A binder for this site on the DUF6879 domain-containing protein from Actinomycetes faced a mixed chemical problem. The target's helices and loops placed tryptophan, valine and proline side chains among carboxylates, arginines and exposed backbone groups. A partner had to cover the nonpolar surface while compensating the polar groups for the water they lost.

Target sequence: MVDLVSGVEFDRLFRSFRDTAFRLETQGVYREPVEDEPLRRFLNGEPPDDAWLASWTDNVRAATSEGRSFRRVRVLTEPLTDYLRFEMDLALRANLPAGEEIRSLSMSEAKSLGLPLGTDFWMFDDHQVGVMHFGDRGMLGLEMITDTAEIAQYRQWRDRAWNAAAPAKEWAVLVR

The starting design was a minibinder of 63 residues: NMTVEETKKEAEKIKDILLDAFRRGGMAAFNYIEYRMKYAKADGNMLLYNLLKKIKDEAKRAQ

Structure prediction before any mutation:
């Protein structure tokens, strides 16, 4: 049985890192319950309202003002799922203006880089790695990796992904 | 228009989402329920609004 970091302990990770928080996103759909109504509104063409994301974007804005970075690489399905269209559209309105740095890779690019497709993770400051576990109702928590050789592998994956991925001004055309 | 039964069912679904969000990190939970309350009120669904307000207030006391 794997002990997962969740709750207050999970929240603290996103407030306490000193330099960077990096996420690799490898799925075309996540079943996050708090996204159910915002996603439905998007798919029905209703006006966007991003208030449900405010605590996240407030934290990103605070980190950015302190010189800390939230970074994300999103692997994109071909063709894009409706979920990814929603997420990318949301990022243009909310995440990017708050200061989050989001880059993208195609699935084929991610495969050619040898990235761990199917394994989403967060990496805080070069040394804390949490592998995300998902259930039927979204994320369950982070499995923290303690083995030094494994952490070094995640560091290599982060660097490959980040350095190869396309910045927002390039991927934004995909949601127009 | 939702029936009373459908409205209570929707409120329980949102309560489950709140509890799941709380378990996973909590930061999003209150933003989500406030978001759903806003639209319940805008739609004139005051039964849903009041059910959600009760759930939110109970969740605040449990923190």
């Amino acid at each position: 049985m794997v002990d997962l970091v969740s709750g207050v302990e999970f929240d603290r990770l996103f407030r306490s890192f000193r330099d960077t928080a990096f996420r690799l996103e490898t799925q075309g759909v996540y079943r996050e319950p708090v996204e159910d109504e915002p996603l439905r509104r998007f798919l029905n063409g209703e006006p966007p309202d991003d208030a449900w994301l405010a605590s996240w974007t407030d934290n990103v804005r605070a980190a950015t003002s302190e010189g800390r970075s939230f970074r994300r690489v999103r692997v994109l399905t071909e063709p894009l799922t409706d979920y990814l269209r929603f997420e990318m559209d949301l990022a243009l309105r909310a995440n990017l203006p708050a200061g989050e740095e989001i880059r993208s890779l195609s699935m084929s690019e991610a495969k050619s880089l040898g990235l761990p497709l199917g394994t989403d993770f967060w990496m805080f400051d070069d040394h804390q790695v949490g592998v995300m576990h998902f259930g039927d109702r979204g994320m369950l928590g982070l499995e923290m990796i303690t083995d030094t050789a494994e952490i070094a592998q995640y560091r290599q994956w982060r660097d490959r992904a980040w350095n190869a991925a396309a910045p927002a001004k390039e991927w934004a055309v995909l949601v127009r | 228009n939702m029936t009373v039964e459908e409205t209570k069912k929707e409120a329980e679904k949102i309560k489950d989402i709140l509890l799941d969000a709380f378990r996973r990190g909590g930061m999003a939970a209150f933003n989500y329920i406030e978001y759903r309350m806003k639209y319940a009120k805008a739609d004139g669904n005051m039964l849903l609004y009041n059910l959600l307000k009760k759930i939110k207030d109970e969740a605040k006391r449990a923190q």

All structures and binding effects described here were predicted by computation, and none was measured. Each candidate was made from the best design so far and compared with it.

## Candidate 1: Y35D

Y35, in the binder's second helix, lay against target E37, P38, D49 and W52 and hydrogen-bonded to R41. The Y35D variant was predicted to bind more weakly than the starting design, which was kept. No reliable bound structure emerged. Aspartate presumably covered too little surface and brought a negative charge close to the target's carboxylates.

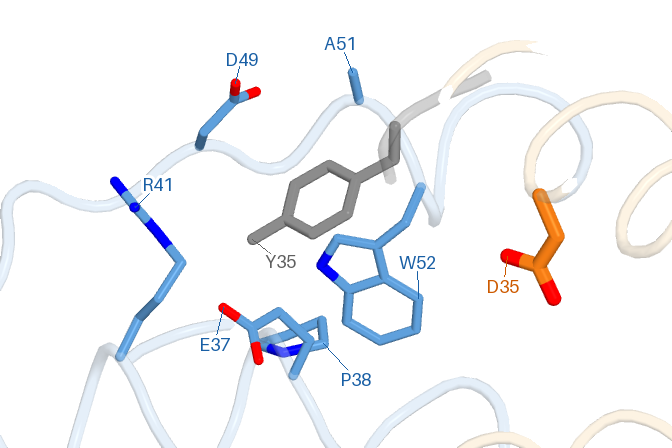
Y35D laid onto the earlier pose, with the old side chain gray, the new one orange, and target E37, P38, R41, D49 and W52 blue. Here and below, any dashes link polar atoms that lie close in one sampled model; only those that persist from model to model count as bonds in the text.

## Candidate 2: Y32L

One turn away, binder Y32 rested on target V34 and hydrogen-bonded to D36. In the prediction, the Y32L mutant looked like a step backward, and it was dropped. Its placement was uncertain, but leucine lacks both the flat ring and the hydroxyl, and either loss could have mattered.

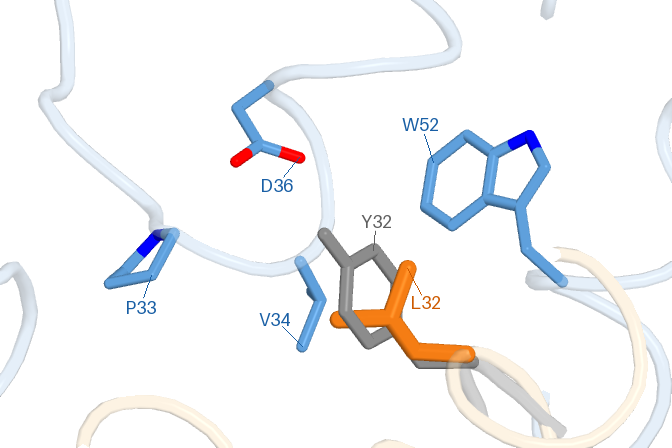
Y32L superimposed on the earlier pose, beside target P33, V34, D36 and W52.

## Candidate 3: F22L+N31D+Y39E

Binder F22, in the first helix, only grazed target G7. In the second helix, N31 touched target W52 and hydrogen-bonded to S55, while Y39 lay against target R41 and D49 and hydrogen-bonded to both. Per the model, F22L+N31D+Y39E probably enhanced recognition of the target, and all three swaps were carried forward.

L22 made no lasting contact. D31 sat against target W52 and S55, bonding to both the side chain and the backbone of S55. E39 formed a salt bridge with target R41, although it also pressed against the like-charged E37. Elsewhere, a backbone bond to target G7 passed from binder R23 to R24, R24 lost its packing against target M139, and binder Y35 lost its bond to R41. The new polar contacts plausibly outweighed these losses, but this comparison could not credit any single swap.

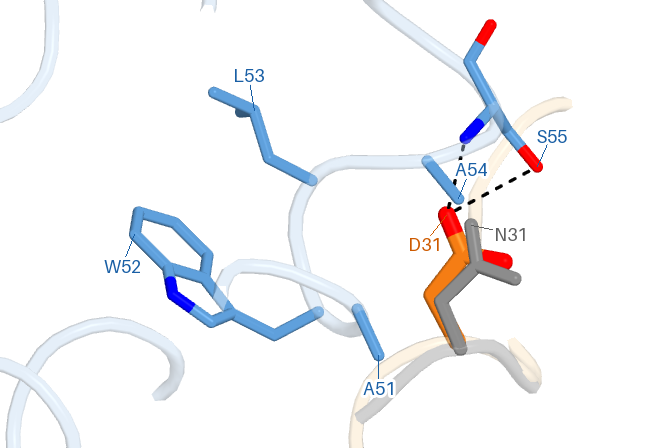
N31D with target A51, W52, L53, A54 and S55.

## Candidate 4: D31W

Tryptophan replaced binder D31, which touched target W52 and hydrogen-bonded to S55. Predicted affinity after D31W stood far below that of the best design so far. The model found no convincing pose. The indole was probably too bulky so near the target helix, and it could not accept hydrogen bonds as aspartate did.

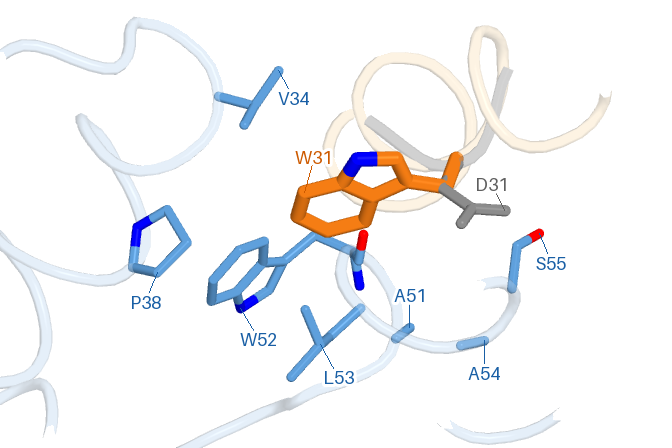
D31W laid onto the earlier pose, among target V34, P38, W52 and S55.

## Candidate 5: D31S

The same aspartate, bonded to the backbone and side chain of target S55, became serine. The D31S variant was expected to show weaker binding than the best design so far. S31 still touched target W52 and bonded to its backbone, but the S55 contacts disappeared. Binder Y32 also lost its bond to target D36, while binder R23 regained its backbone bond to G7. A small polar group apparently fitted here without replacing the carboxylate's hold on S55.

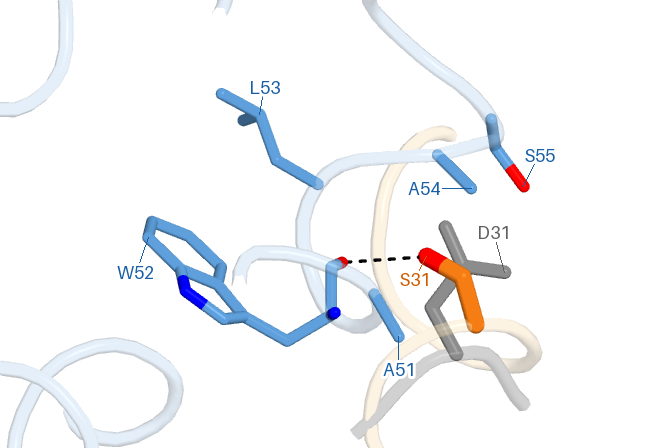
D31S beside the target segment from A51 to S55.

## Candidate 6: D31L

Leucine, branched like aspartate but nonpolar, took the place of binder D31 next to target W52 and S55. The modelled D31L mutant looked like a large step backward, so D31 stayed. No dependable complex was obtained. Taken together, the swaps here suggested that a compact hydrogen-bonding group mattered more than extra hydrophobic surface.

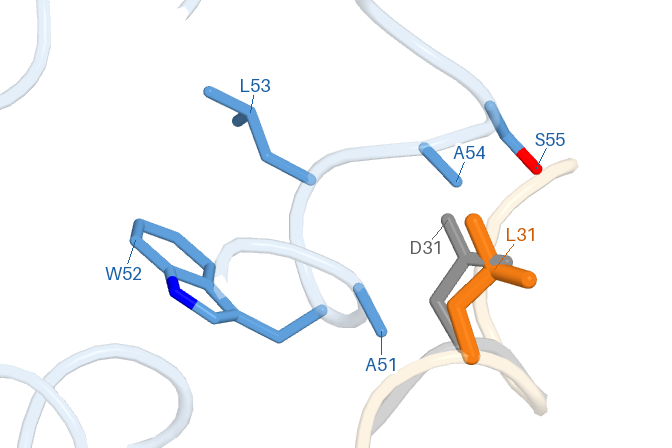
D31L superimposed on the earlier pose, near target W52, A54 and S55.

## Candidate 7: I17W+K38S+E39Y

Binder I17, in the first helix, nestled against target P33 and V34. Binder K38 and E39 formed salt bridges with target D49 and R41, respectively. Per the model, I17W+K38S+E39Y probably impaired recognition severely, and the set was discarded. The binder could not be placed with confidence. Crowding at position 17 and the removal of either charge were all possible causes.

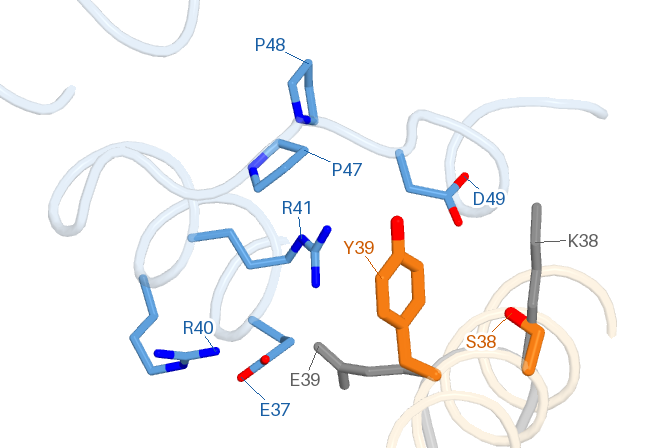
E39Y and K38S laid onto the earlier pose, with target E37, R40, R41 and D49.

## Candidate 8: I17Y

Here only binder I17 changed, at its contact with target P33 and V34. Computed affinity after I17Y stood far below that of the best design so far. The new contacts were uncertain, but a long ring with a polar tip may have fitted this small nonpolar patch poorly.

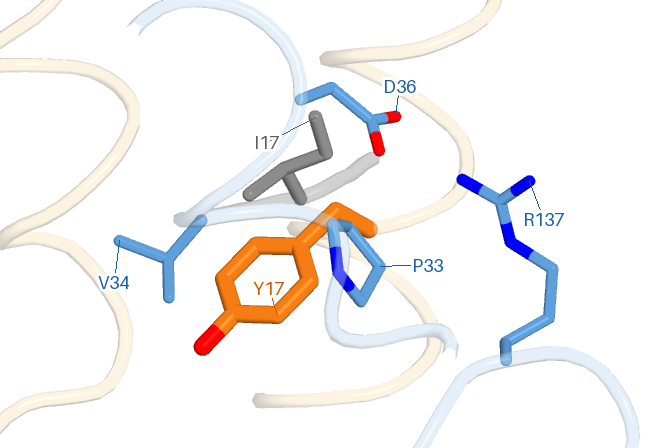
I17Y with target P33, V34, D36 and R137.

## Candidate 9: K38Q

Glutamine replaced binder K38, the salt-bridge partner of target D49. The K38Q variant was predicted to bind much more weakly than the best design so far, and it gave no trustworthy pose. Because glutamine is fairly long and polar but neutral, the result pointed to the positive charge as the likely contribution of lysine.

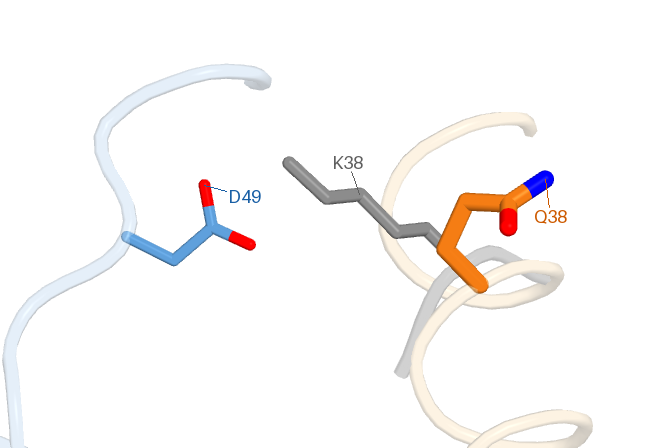
K38Q and target D49.

## Candidate 10: D16E+A28G+K38A

Binder D16 brushed target R137, binder A28 in the loop between the helices brushed target S55, and K38 paired with target D49. In the calculation, D16E+A28G+K38A looked like a major setback, and none of its swaps was kept. No clear binding mode emerged. Given K38Q, losing the lysine may have sufficed, although glycine could also have loosened the loop.

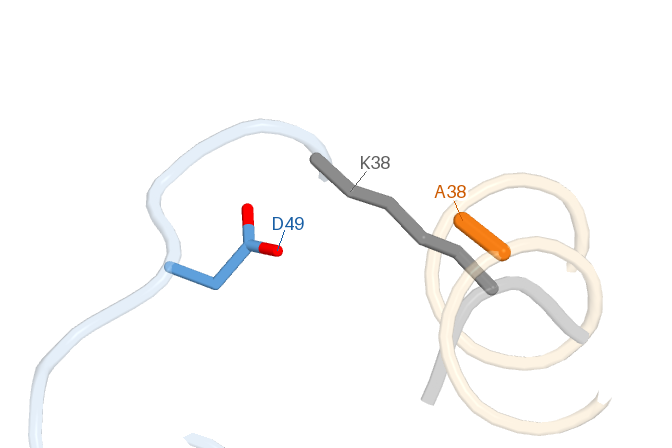
K38A and target D49.

## Candidate 11: M27K

The binder's loop residue M27 lay among target D11, R15, S55 and N59, with its backbone hydrogen-bonded to D11 and S55. Per the model, M27K probably weakened recognition greatly, so methionine remained. The bound arrangement was unresolved. Lysine has a similar reach, but its charge may have been costly to bury near target R15.

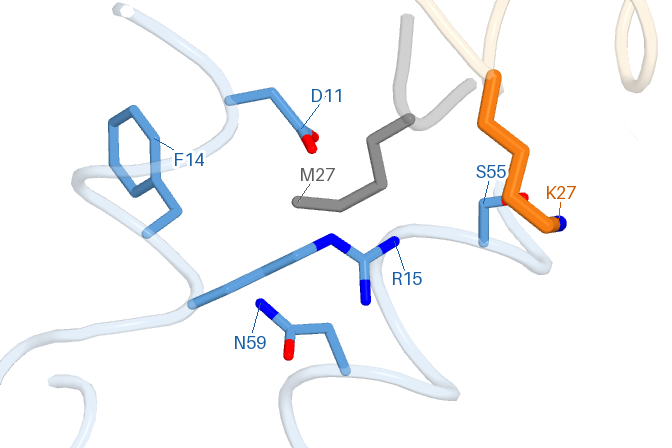
M27K laid onto the earlier pose, among target D11, F14, R15, S55 and N59.

## Candidate 12: R24K

Near the end of the first helix, binder R24 hydrogen-bonded to the backbone of target R137 and M139, and its own backbone bonded to that of target G7. Predicted affinity after R24K stood far above that of the best design so far, and the swap was carried forward.

K24 preserved those bonds and added packing against target M139, while binder R23 recovered its backbone bond to G7. The slimmer lysine perhaps fitted the target loop better than a broad guanidinium group, although these modest changes only partly explained so large a gain.

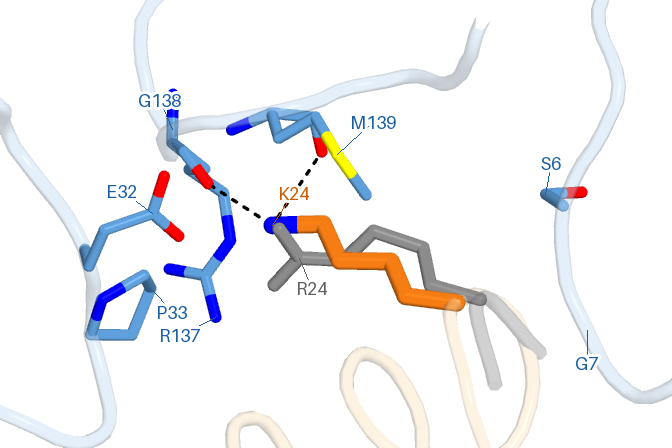
R24K with target G7, E32, R137, G138 and M139.

## Candidate 13: E39Y

Binder E39, paired with target R41 and close to E37, reverted to its original tyrosine. The E39Y variant was expected to show much weaker binding than the best design so far, and no reliable pose was found. The salt bridge seemed to be worth the nearby repulsion. Since the starting design had accommodated tyrosine, the size of the penalty probably depended on the other swaps present.

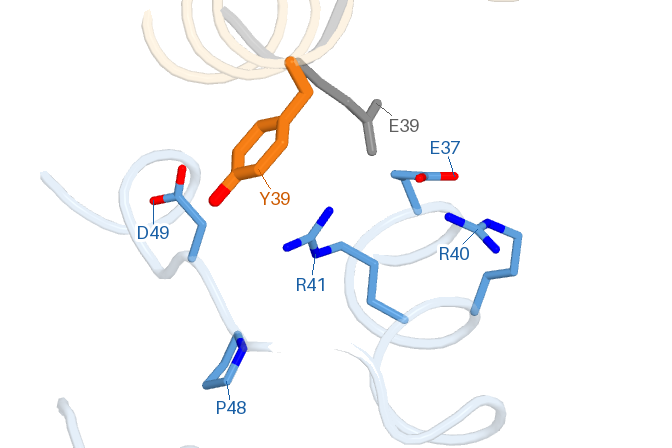
E39Y superimposed on the earlier pose, near target E37, R40, R41 and D49.

## Candidate 14: I17Y

Tyrosine again replaced binder I17 against target P33 and V34, this time with K24 present. The modelled mutant looked like a long step backward, and isoleucine was retained. Once more the complex was ill defined, suggesting that the lysine had done nothing to relieve a local mismatch in shape.

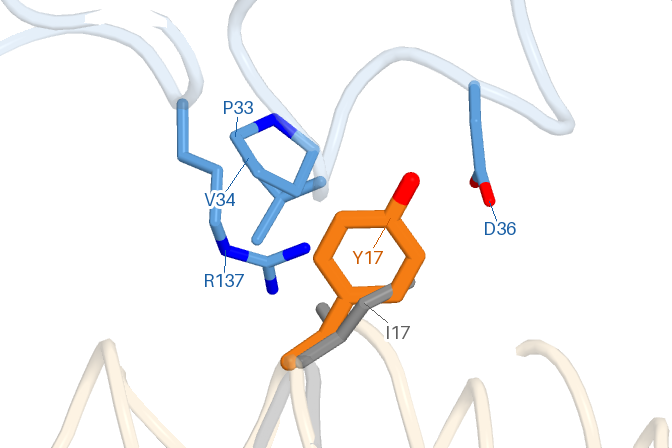
I17Y laid onto the earlier pose, beside target P33, V34, D36 and R137.

## Candidate 15: Y32R

Arginine replaced binder Y32, which covered target V34 and bonded to D36. Per the model, Y32R probably impaired recognition sharply, and it was set aside. Although arginine could in principle pair with D36, no credible pose supported this. Together with Y32L, the result suggested that neither a nonpolar chain nor a charged donor could stand in for the phenol ring.

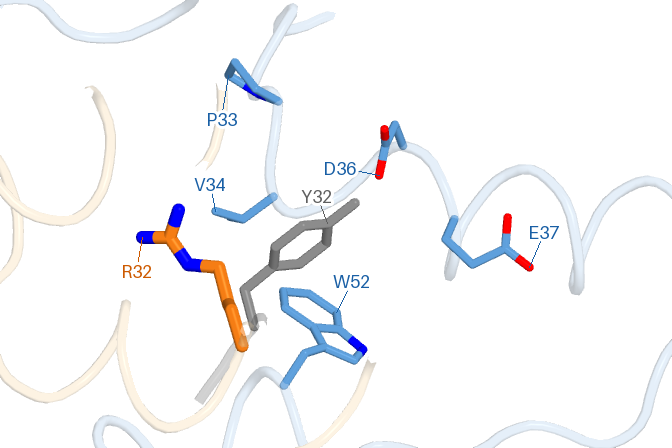
Y32R superimposed on the earlier pose, with target V34, D36, E37 and W52.

## Candidate 16: A28I

Binder A28 had no persistent contact with the target at this stage. Computed affinity after A28I stood above that of the best design so far, and isoleucine was carried forward. I28 reached target V34, W52, L53 and W56. The larger, branched side chain probably buried a hydrophobic patch that the methyl group of alanine had left uncovered.

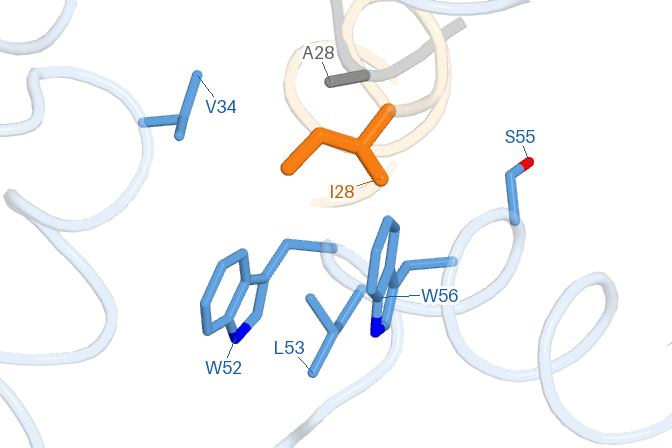
A28I among target V34, W52, L53, S55 and W56.

## Candidate 17: D16W

Binder D16, in the first helix, made only glancing contact with target R137. The D16W variant was predicted to bind on par with the best design so far and was not adopted. W16 lay against target P33 and R137. This extra contact at the rim brought no clear benefit, perhaps because it merely offset a lost attraction between aspartate and arginine.

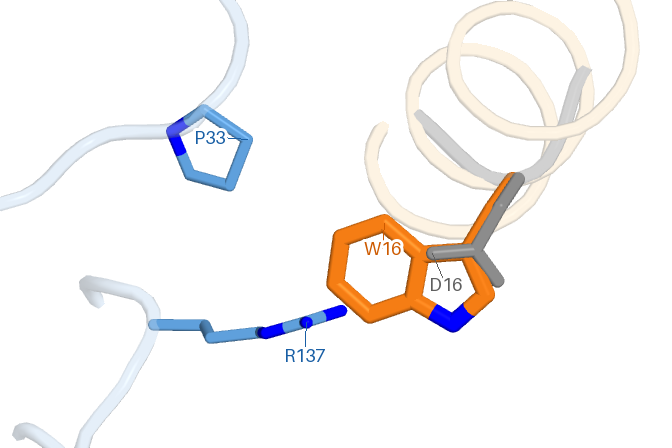
D16W beside target P33 and R137.

## Candidate 18: I17L+M27W+E39K

Binder I17 touched target P33 and V34. Binder M27 now lay against target R15, S55, W56 and N59, with a backbone bond to D11, and E39 bridged to both target R40 and R41. In the prediction, I17L+M27W+E39K looked like a large step backward, and it was dropped.

L17 kept P33 but lost V34. W27 gained packing against target D11 and F14, while binder I28 lost contact with W56. K39 touched target E37 but gave up the salt bridges and sat near the like-charged R40. Charge reversal was a plausible cause, though it could not be separated from the altered packing.

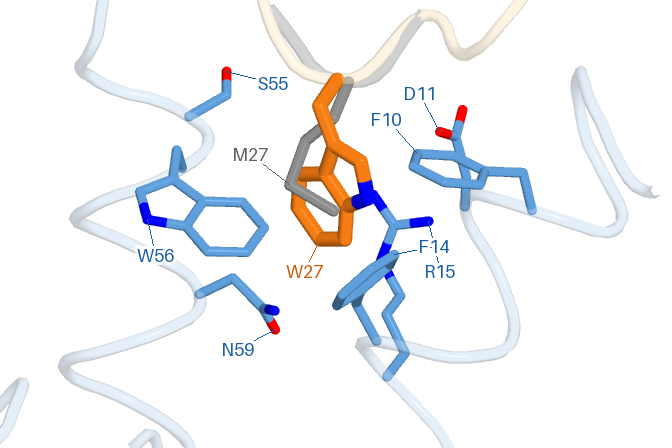
M27W with target D11, F14, R15, S55, W56 and N59.

## Candidate 19: I17S+M27D+Y32F

These swaps involved binder I17 on target P33 and V34, binder M27 on target R15, S55, W56 and N59, and binder Y32 on target V34 and D36. Per the model, I17S+M27D+Y32F probably damaged recognition badly, and it was not kept. No dependable structure showed why. Two nonpolar side chains had become short and polar, and the tyrosine hydroxyl was gone, so blame could not be assigned.

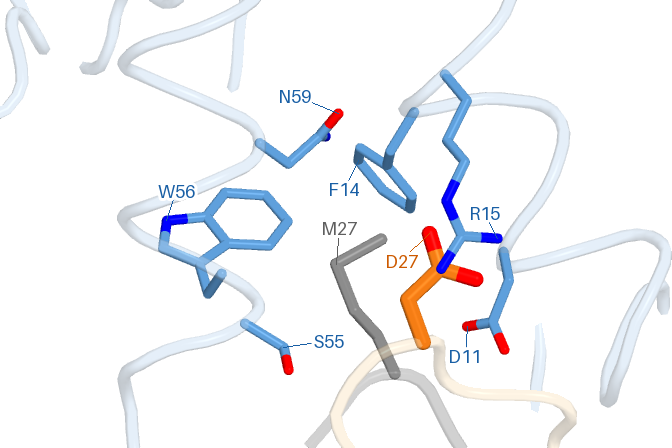
M27D laid onto the earlier pose, among target D11, R15, S55, W56 and N59.

## What the predictions favored

The best design overall was candidate 16, which carried F22L+R24K+A28I+N31D+Y39E. It was predicted to bind far better than the starting design, and its interface was modelled with confidence.

Final sequence: NMTVEETKKEAEKIKDILLDALRKGGMIAFDYIEYRMKEAKADGNMLLYNLLKKIKDEAKRAQ

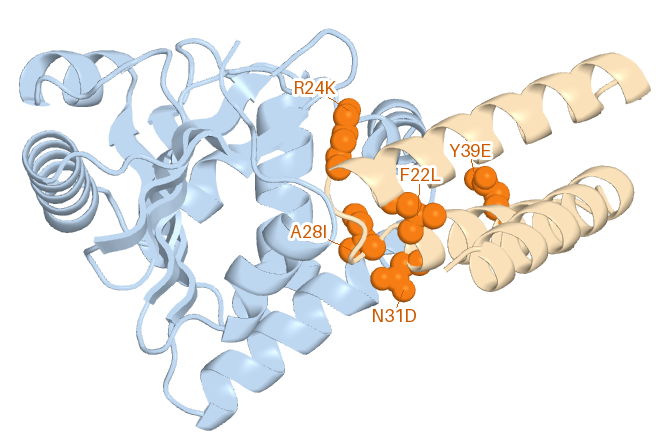
The final complex, with the target pale blue, the binder pale orange and the side chains that differ from the start as orange spheres.

The predictions favored nonpolar side chains sized to their patches: binder I17 on target P33 and V34, M27 near target W56 and N59, and I28 against target V34, W52, L53 and W56. Tyrosine was preferred at binder position 32, spanning target V34 and D36, and at position 35, covering target P38 and W52.

Around these contacts, the predictions favored matched polar groups. Binder K24 engaged the backbone of target R137 and M139, and the compact D31 held target S55. A positive charge at binder position 38 met target D49, and a negative one at 39 met target R40 and R41.

The swaps to avoid, on the computed evidence, were tyrosine at binder position 17, lysine at 27, bulky or nonpolar residues at 31, loss of the ring at 32 or 35, and loss of the charge at 38 or 39.